Client: One lysine stands out on this target, a positive charge on a helix with greasy neighbours around it. The target is a drug:proton antiporter from Pseudomonadota, or perhaps one domain of it, and the binder is an antibody Fv.
The target sequence is: MSHPTFVLLYVDSPARSEKFYTKLLGTPAIESSPTFALFALQPGLMLGLWQRDGVEPAASAPAGGNELAFAVENNEAVLATDPDGHRLRVFAPAK
The starting Fv, heavy and light chains, is: VH: QVQLVQSGAEVKKPGSSVKVSCKASGGILDDDIISWVRQAPGQGLEWMGGIFLEIRMTNYAQKFQGRVTITADESSAYMELSSLRSEDTAVYYCATLELIDNSLALLYWGQGTLVTVSS VL: DIQMTQSPSTLSASVGDRVTITCRASQNIRDYLAWYQQKPGKAPNLLIYKASKLHTGVPSRFSGSGSGTEFTLTISSLQPDDLATYYCQQNRYGVTFGQGTKVEVK

A model of the two together, with the target as the first chain:
């Protein structure tokens, strides 16, 4: 059985979101266009930022409904939102 | 134009920790990322890590993971290096990691802080 | 980790000479490369970003070229003020510096 290779977020502006995620991830997008930006997260896993208004079939949900969670040593919090309102969360993994 | 002013030189014993500060003036609060780079005597530059100031998210070079902690407040960034060894003797720089044409570059540098680790 | 290798390690040239420094990446970094100048006793200064784009205020005798895995910094006519160590830095996969090239002016 195949595993997912992309996580796709709907965004209003791929260019704006690309700038934010370049800073957040410390690495440039591996693909960039007016309608799509793609980041390699780890081997076999990518983050895609897809212009919501150009999605086919049409998006059934608004942008901003997702979260990205980052493992950290000793904290759990929503730190911020991305340009579309997706939450950026930190958490400490169970030992 | 951004000015970064670092704390003064330090002499530390092996096994201790050092915390170097980097104070931003003027428009430094508009910077997106503060990075730390060190340079041992006669050696090259080595990136240690950085902090995305907007959300205080940190990224560390693998070599320093577990020993380095980077933090920030409204006007300053801090780098703490623990379990010091003589090999950690170096000049430590803070610098702004700026997004220019969708590429990241180290634009404005502090003056450097000499940390000497000796018994 | 990505490795950045500069050559030569040291060079000595006369005022007016054309100087070329190379930088090789262990992986394809497209054009995500910067060049820095560090004068003795000073912090580094940005010269070139995005492989070939000259930073504001940098003299036009400096130029950069290359993409992928091979990159070149050129000083078209060496000046006494160019006594420095030069570093390449990739930023496609984190931040990694080359080991530096020391330029001495005869």
What does the lysine meet at the start?

Consultant: It is target K23, and H:I33 and H:F52 both pack against it, as does H:L99. H:F52 also covers target F20 and L24, H:I55 reaches L24, A80 and L88, and H:M57 sits on F70. At the loop end, H:L104 lies on T22 and G26, while L:Y32 and L:R92 meet P28. H: and L: mark the binder's chains, each numbered straight through. The structures are modelled, and every verdict on binding is likewise a computed one, drawn from how a structure prediction model rates the interface; nothing here is measured.

Client: The first step pairs H:L99P, in CDR-H3, with L:Y32S, in CDR-L1. How does it fare?

Consultant: It is expected to be a much weaker binder, so the start remains the current lead. H:L99 packs on target K19, T22 and K23, and L:Y32 on P28. With both changed, the model no longer settles on a trustworthy placement, so there are no new contacts to read. Both changes probably cost greasy or aromatic surface, but the pair can't be split.

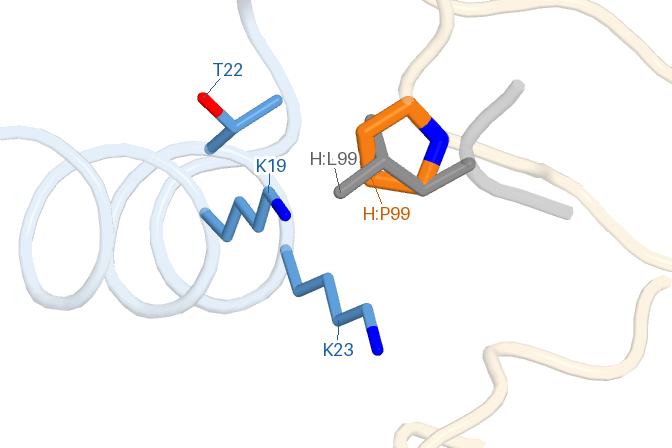
H:L99P beside target K19, T22 and K23, with the old side chain in gray, the new one in orange and the target in blue. These views use one predicted model apiece and draw its polar contacts as dashes; the text goes by what most predictions agree on, which may be fewer bonds.

Client: Next is H:M57F, alone, in CDR-H2. Does a ring suit that spot?

Consultant: It ranks higher, and H:F57 enters the current lead. Methionine touches only target F70; phenylalanine covers F70 and L24. The side chain of H:N59 now hydrogen-bonds to the backbone of L24, and that of L:R30 to the backbone of I30. In exchange, H:I55 leaves L24 and H:L99 leaves K23. A flat aromatic ring probably suits this greasy patch.

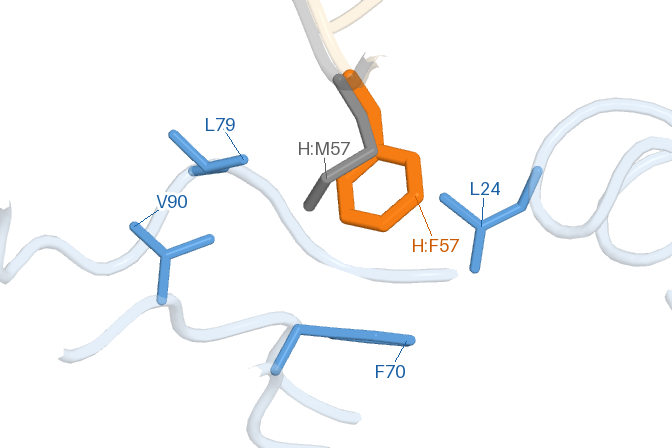
H:M57F beside target L24, F70, L79 and V90.

Client: Now H:F57E, together with L:Y32F and L:Y93K?

Consultant: This one is expected to hurt badly, and the current lead stays. H:F57 rests on target L24 and F70, L:Y32 on P28, and L:Y93 only grazes T27. None of the three replacements gets a reliable placement. A negative charge between L24 and F70 is the likeliest problem, though the step doesn't isolate it.

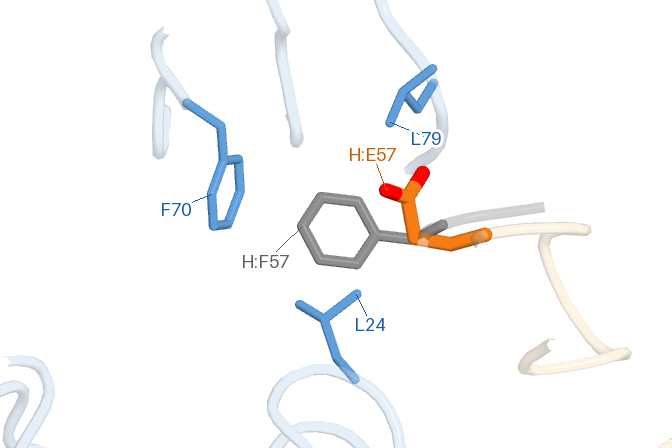
H:F57E beside target L24, F70 and L79.

Client: What about H:N59D with L:N91E? Both swap a neutral amide for an acid.

Consultant: By the model, the pair is far less likely to bind, so neither is kept. In the current lead, the side chain of H:N59 hydrogen-bonds to the backbone of target L24, while L:N91 makes only slight contact with T27 and P28. The model can't place the double variant with confidence. The added negative charges may be poorly tolerated, but which one matters more is unknown.

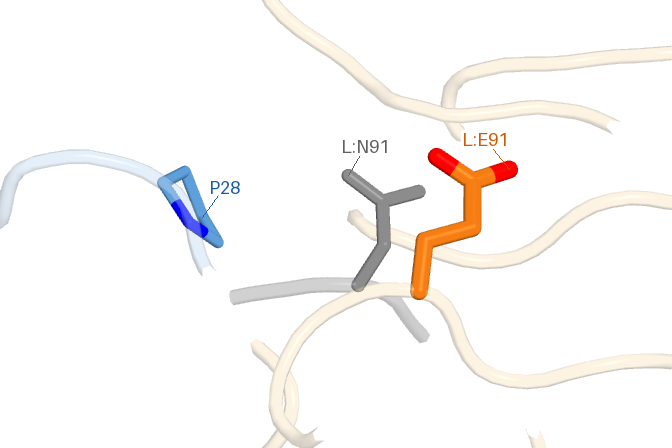
L:N91E beside target P28.

Client: Then H:I55Q, H:N59M and L:R92S, all at once?

Consultant: The trio ranks much lower, and the current lead is unchanged. H:I55 packs on target A80, the side chain of H:N59 bonds to the backbone of L24, and L:R92 uses its own backbone to bond to T27. No dependable pose survives to show what replaces them. One plausible cost is at H:59, where methionine's side chain can't supply asparagine's hydrogen bond.

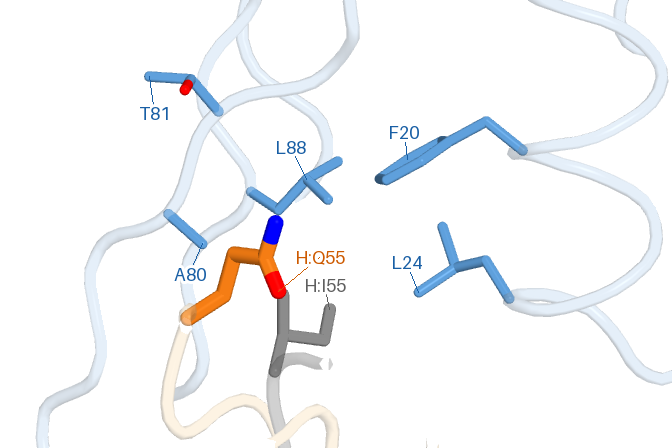
H:I55Q beside target F20, L24, A80, T81 and L88.

Client: Suppose H:55 stays greasy, with H:I55L by itself?

Consultant: It is expected to be a weaker binder, though not drastically, and isoleucine stays. Leucine still packs on target A80, and L:Y32 gains a side-chain hydrogen bond to the backbone of A29. But H:F52 loses its contact with F20. Leucine is as greasy as isoleucine, so the difference probably lies in shape.

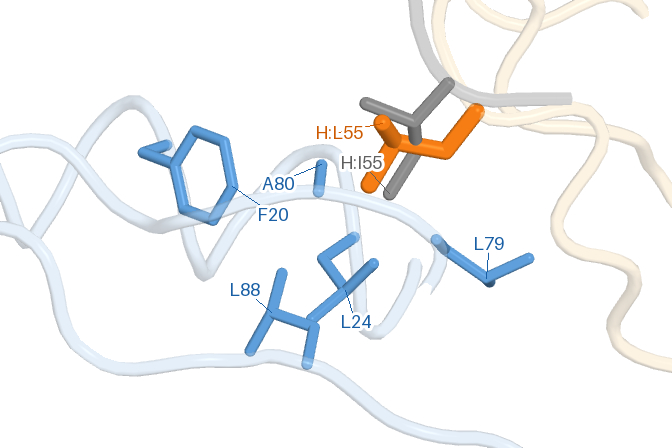
H:I55L beside target F20, L24, L79, A80 and L88.

Client: Next come H:F52I and H:N59F, both in CDR-H2.

Consultant: Together they're expected to make binding much weaker, so the current lead holds. H:F52 covers target F20, K23 and L24, and H:N59 holds the backbone of L24 through its side chain. The variant's pose is too uncertain to compare. Phenylalanine at H:59 can't make that side-chain hydrogen bond, a likely part of the loss, but H:F52I is mixed in.

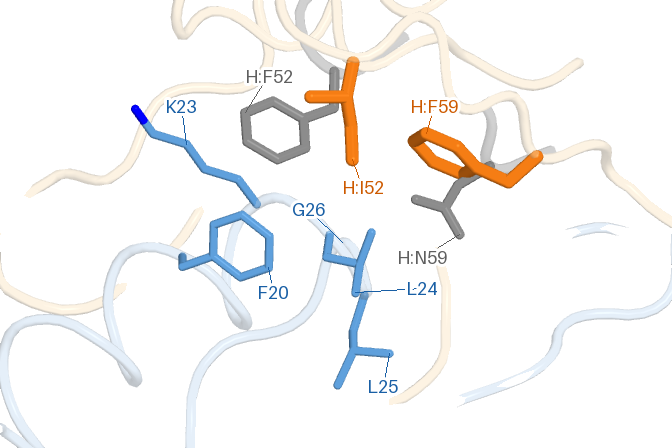
H:F52I and H:N59F beside target F20, K23, L24, L25 and G26.

Client: And H:I55V with H:I100L, the second in CDR-H3?

Consultant: The pair ranks higher, and both changes join the current lead. H:I55 touches target A80; H:V55 touches A80 and F20. H:L99 also packs on K23 again, while H:D32 leaves K23 and L:R30 gives up its bond to I30. Position H:100 has no steady target contact either way. The smaller valine may fit better beside A80, but the two changes aren't separated.

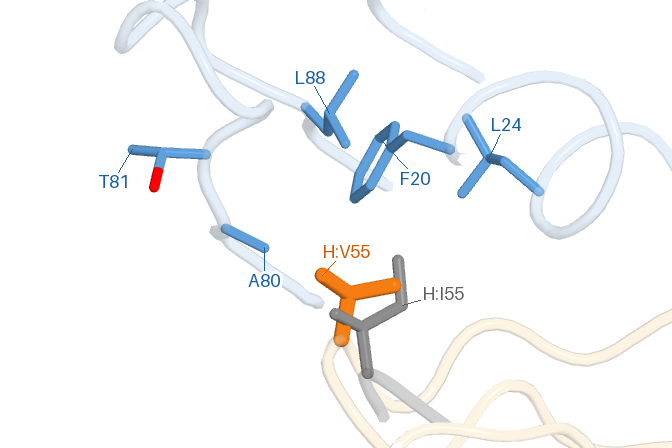
H:I55V beside target F20, L24, A80, T81 and L88.

Client: Now three together: H:I28F, H:A105N and L:V95Q.

Consultant: They're expected to help, and all three are carried forward. The contacts offer little reason. None of the original residues holds the target steadily, and of the new ones only L:Q95 comes near, grazing G26. The backbone bond from L:R92 to target T27 is even lost. The gain belongs to the trio, with no cause to name.

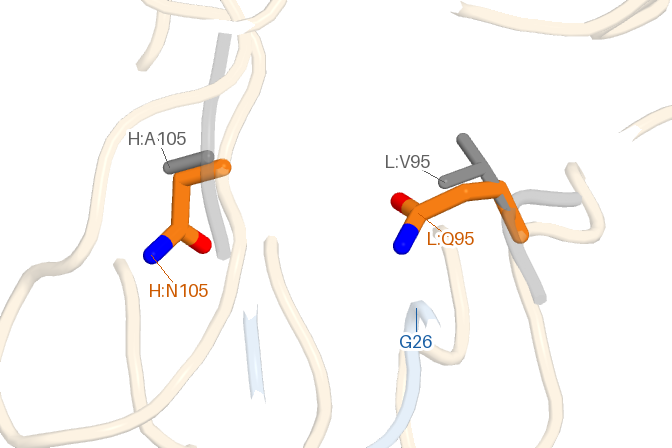
L:V95Q and H:A105N beside target G26.

Client: H:L107G strips a whole side chain from CDR-H3. Does that matter?

Consultant: It ranks level with the current lead, which keeps its leucine. Neither residue makes a steady contact with the target, which fits the flat result.

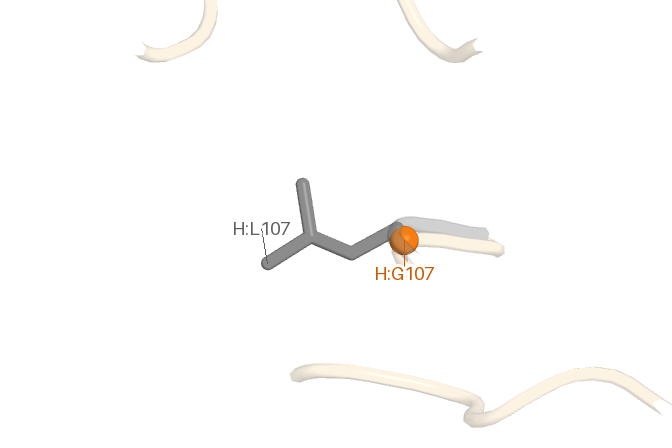
H:L107G, with no target residue close enough to be drawn.

Client: H:I33F puts a ring against target K23, in CDR-H1. Alone, does it help?

Consultant: No, it's expected to be a weaker binder, and H:I33 remains. Both isoleucine and phenylalanine pack on K23, and the variant even regains the backbone bond from L:R92 to T27. The listed contacts therefore don't explain the drop; the ring's extra bulk is only a possibility.

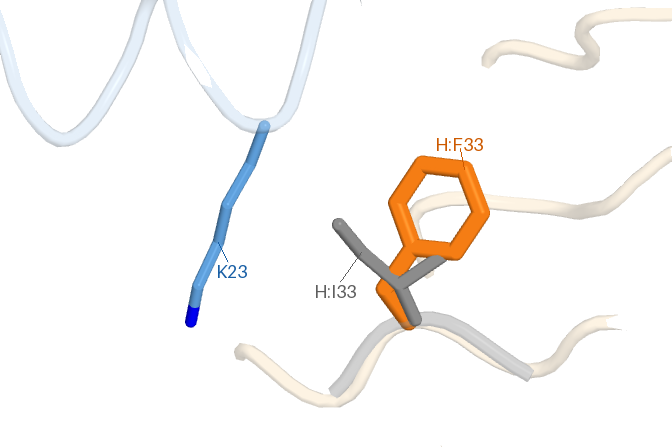
H:I33F beside target K23.

Client: Then H:D31V, H:L104D and L:R92E as a set?

Consultant: The set is far less likely to bind, by the model, and the current lead stands. H:D31 meets target K23 twice, with a backbone hydrogen bond and a salt bridge. H:L104 packs on T22 and G26, and L:R92 grazes T27 and P28. The variant's own pose can't be relied on. Valine has no charge to pair with K23, a probable cost, though the other two changes may share the blame.

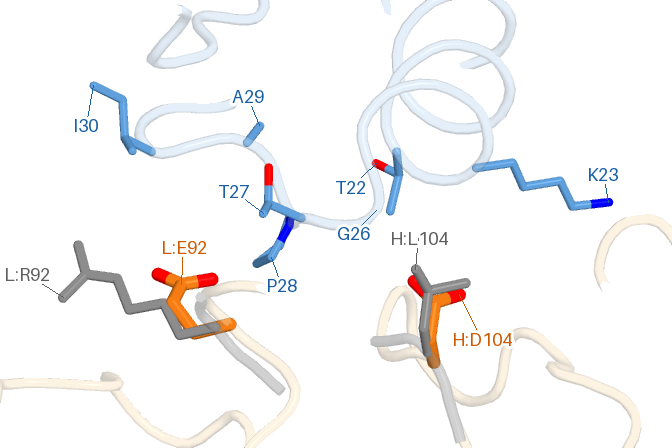
H:L104D and L:R92E, laid onto the earlier design's pose, beside target T22, K23, G26, T27, P28, A29 and I30.

Client: H:F52I now comes back without a partner.

Consultant: Alone, it ranks lower, so H:F52 stays. Phenylalanine spans target F20, K23 and L24; isoleucine keeps only L24. Nearby, H:E54 swaps F20 for A80, and H:V55 trades F20 and A80 for L24 and L79. The smaller side chain probably can't cover the same surface.

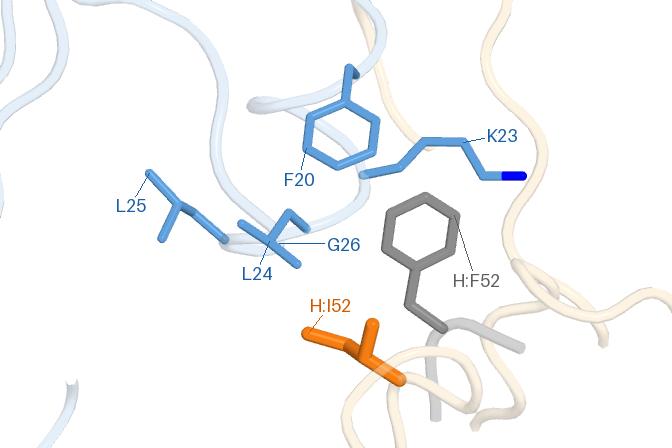
H:F52I beside target F20, K23, L24, L25 and G26.

Client: What of H:I33F, H:F52P and H:L99V together?

Consultant: The combination is expected to be a weaker binder and isn't adopted. H:F33 still packs on target K23, and H:V99 keeps all of leucine's contacts with K19, T22 and K23. H:P52, however, only grazes L24. The pose shifts: H:D31 loses its salt bridge to K23 while H:E98 gains one, and H:V55 leaves F20 and A80 for L24. Lost coverage at H:52 is a likely factor, but H:I33F already ranks lower alone.

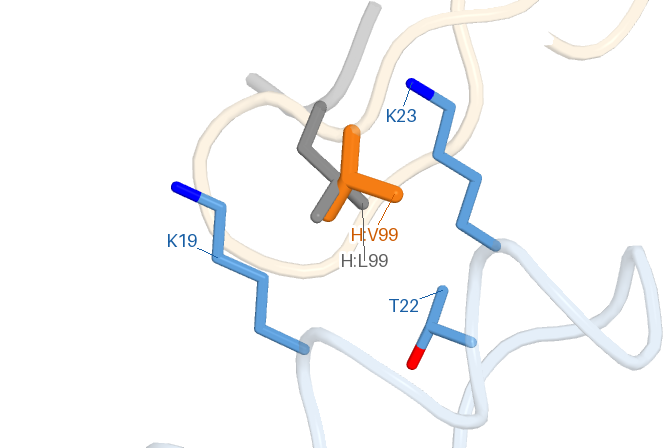
H:L99V beside target K19, T22 and K23.

Client: And H:V55K with L:Y32I?

Consultant: A much weaker binder is expected, and the current lead is untouched. H:V55 packs on target F20 and A80, and L:Y32 on P28. The model gives no placement worth reading for either replacement. Setting a charged lysine against greasy F20 and A80 is a probable fault, though losing the tyrosine ring may add to it.

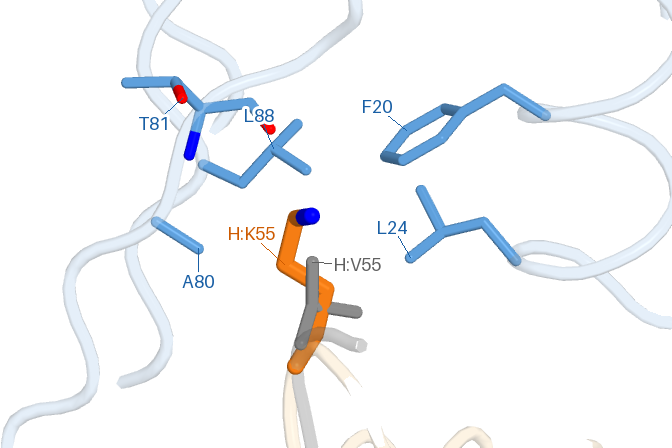
H:V55K, laid onto the earlier design's pose, beside target F20, L24, A80, T81 and L88.

Client: H:F52W, a bigger ring, arrives with H:I33F. Where does that land?

Consultant: It ranks lower, and H:I33 and H:F52 both stay. Tryptophan holds target F20, K23 and L24 just as phenylalanine does. H:L104 adds K23, and L:R92 regains T27 and P28, while H:E54 drops F20. The contacts don't account for the result, and since H:I33F ranks lower by itself, H:F52W can't be judged here.

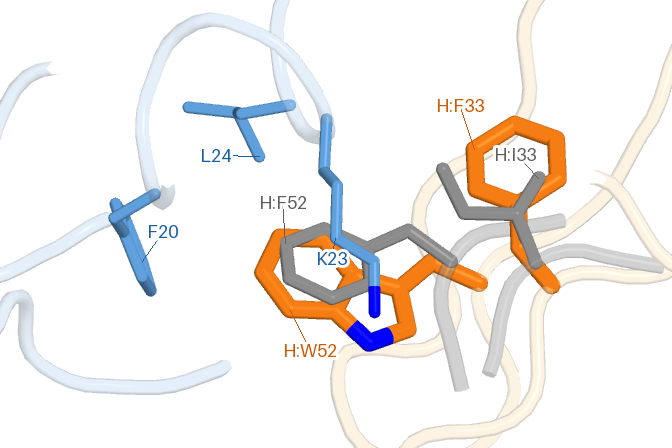
H:F52W and H:I33F beside target F20, K23 and L24.

Client: So which design leads overall?

Consultant: The one carrying H:I28F, H:I55V, H:M57F, H:I100L, H:A105N and L:V95Q. It is expected to be a much stronger binder than the start, though the model is only moderately confident in its interface.
The leading sequence, heavy and light chains, is: VH: QVQLVQSGAEVKKPGSSVKVSCKASGGFLDDDIISWVRQAPGQGLEWMGGIFLEVRFTNYAQKFQGRVTITADESSAYMELSSLRSEDTAVYYCATLELLDNSLNLLYWGQGTLVTVSS VL: DIQMTQSPSTLSASVGDRVTITCRASQNIRDYLAWYQQKPGKAPNLLIYKASKLHTGVPSRFSGSGSGTEFTLTISSLQPDDLATYYCQQNRYGQTFGQGTKVEVK

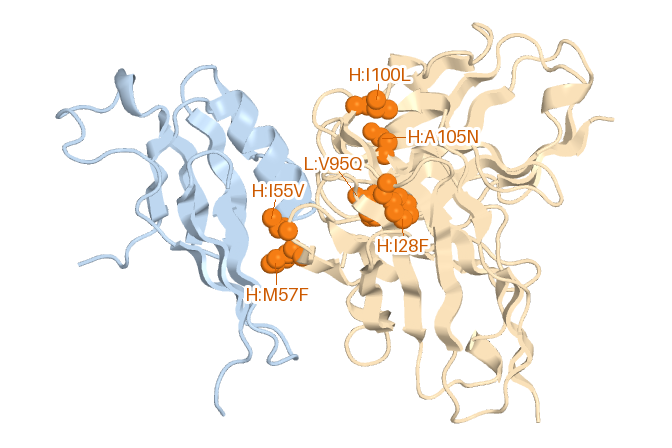
The whole complex, with the target in pale blue, the binder in pale orange and the side chains that differ from the start as orange spheres.

Client: What does this target want from a binder, then?

Consultant: The predictions favor a greasy, well-shaped heavy-chain surface over target F20, L24, F70 and A80, with an acid for K23. At H:57, phenylalanine is preferred to methionine. H:52 favors phenylalanine over isoleucine, and tryptophan remains unresolved. H:55 seems to want a compact branched side chain: leucine ranks below isoleucine, and valine rises, though only alongside H:I100L. H:33 favors isoleucine over phenylalanine.

H:D31 suits the charge of K23, H:N59 holds the backbone of L24, and leucines at H:99 and H:104 cover the helix and its loop end. On the light chain, L:Y32 covers P28. Those five are kept on weaker evidence, because their replacements are tried only in company. The same doubt covers the main warning, which is to avoid charged or strongly polar side chains at H:55, H:57 and H:104. H:107 looks free to vary, at least to glycine, and contacts alone don't always predict the ranking.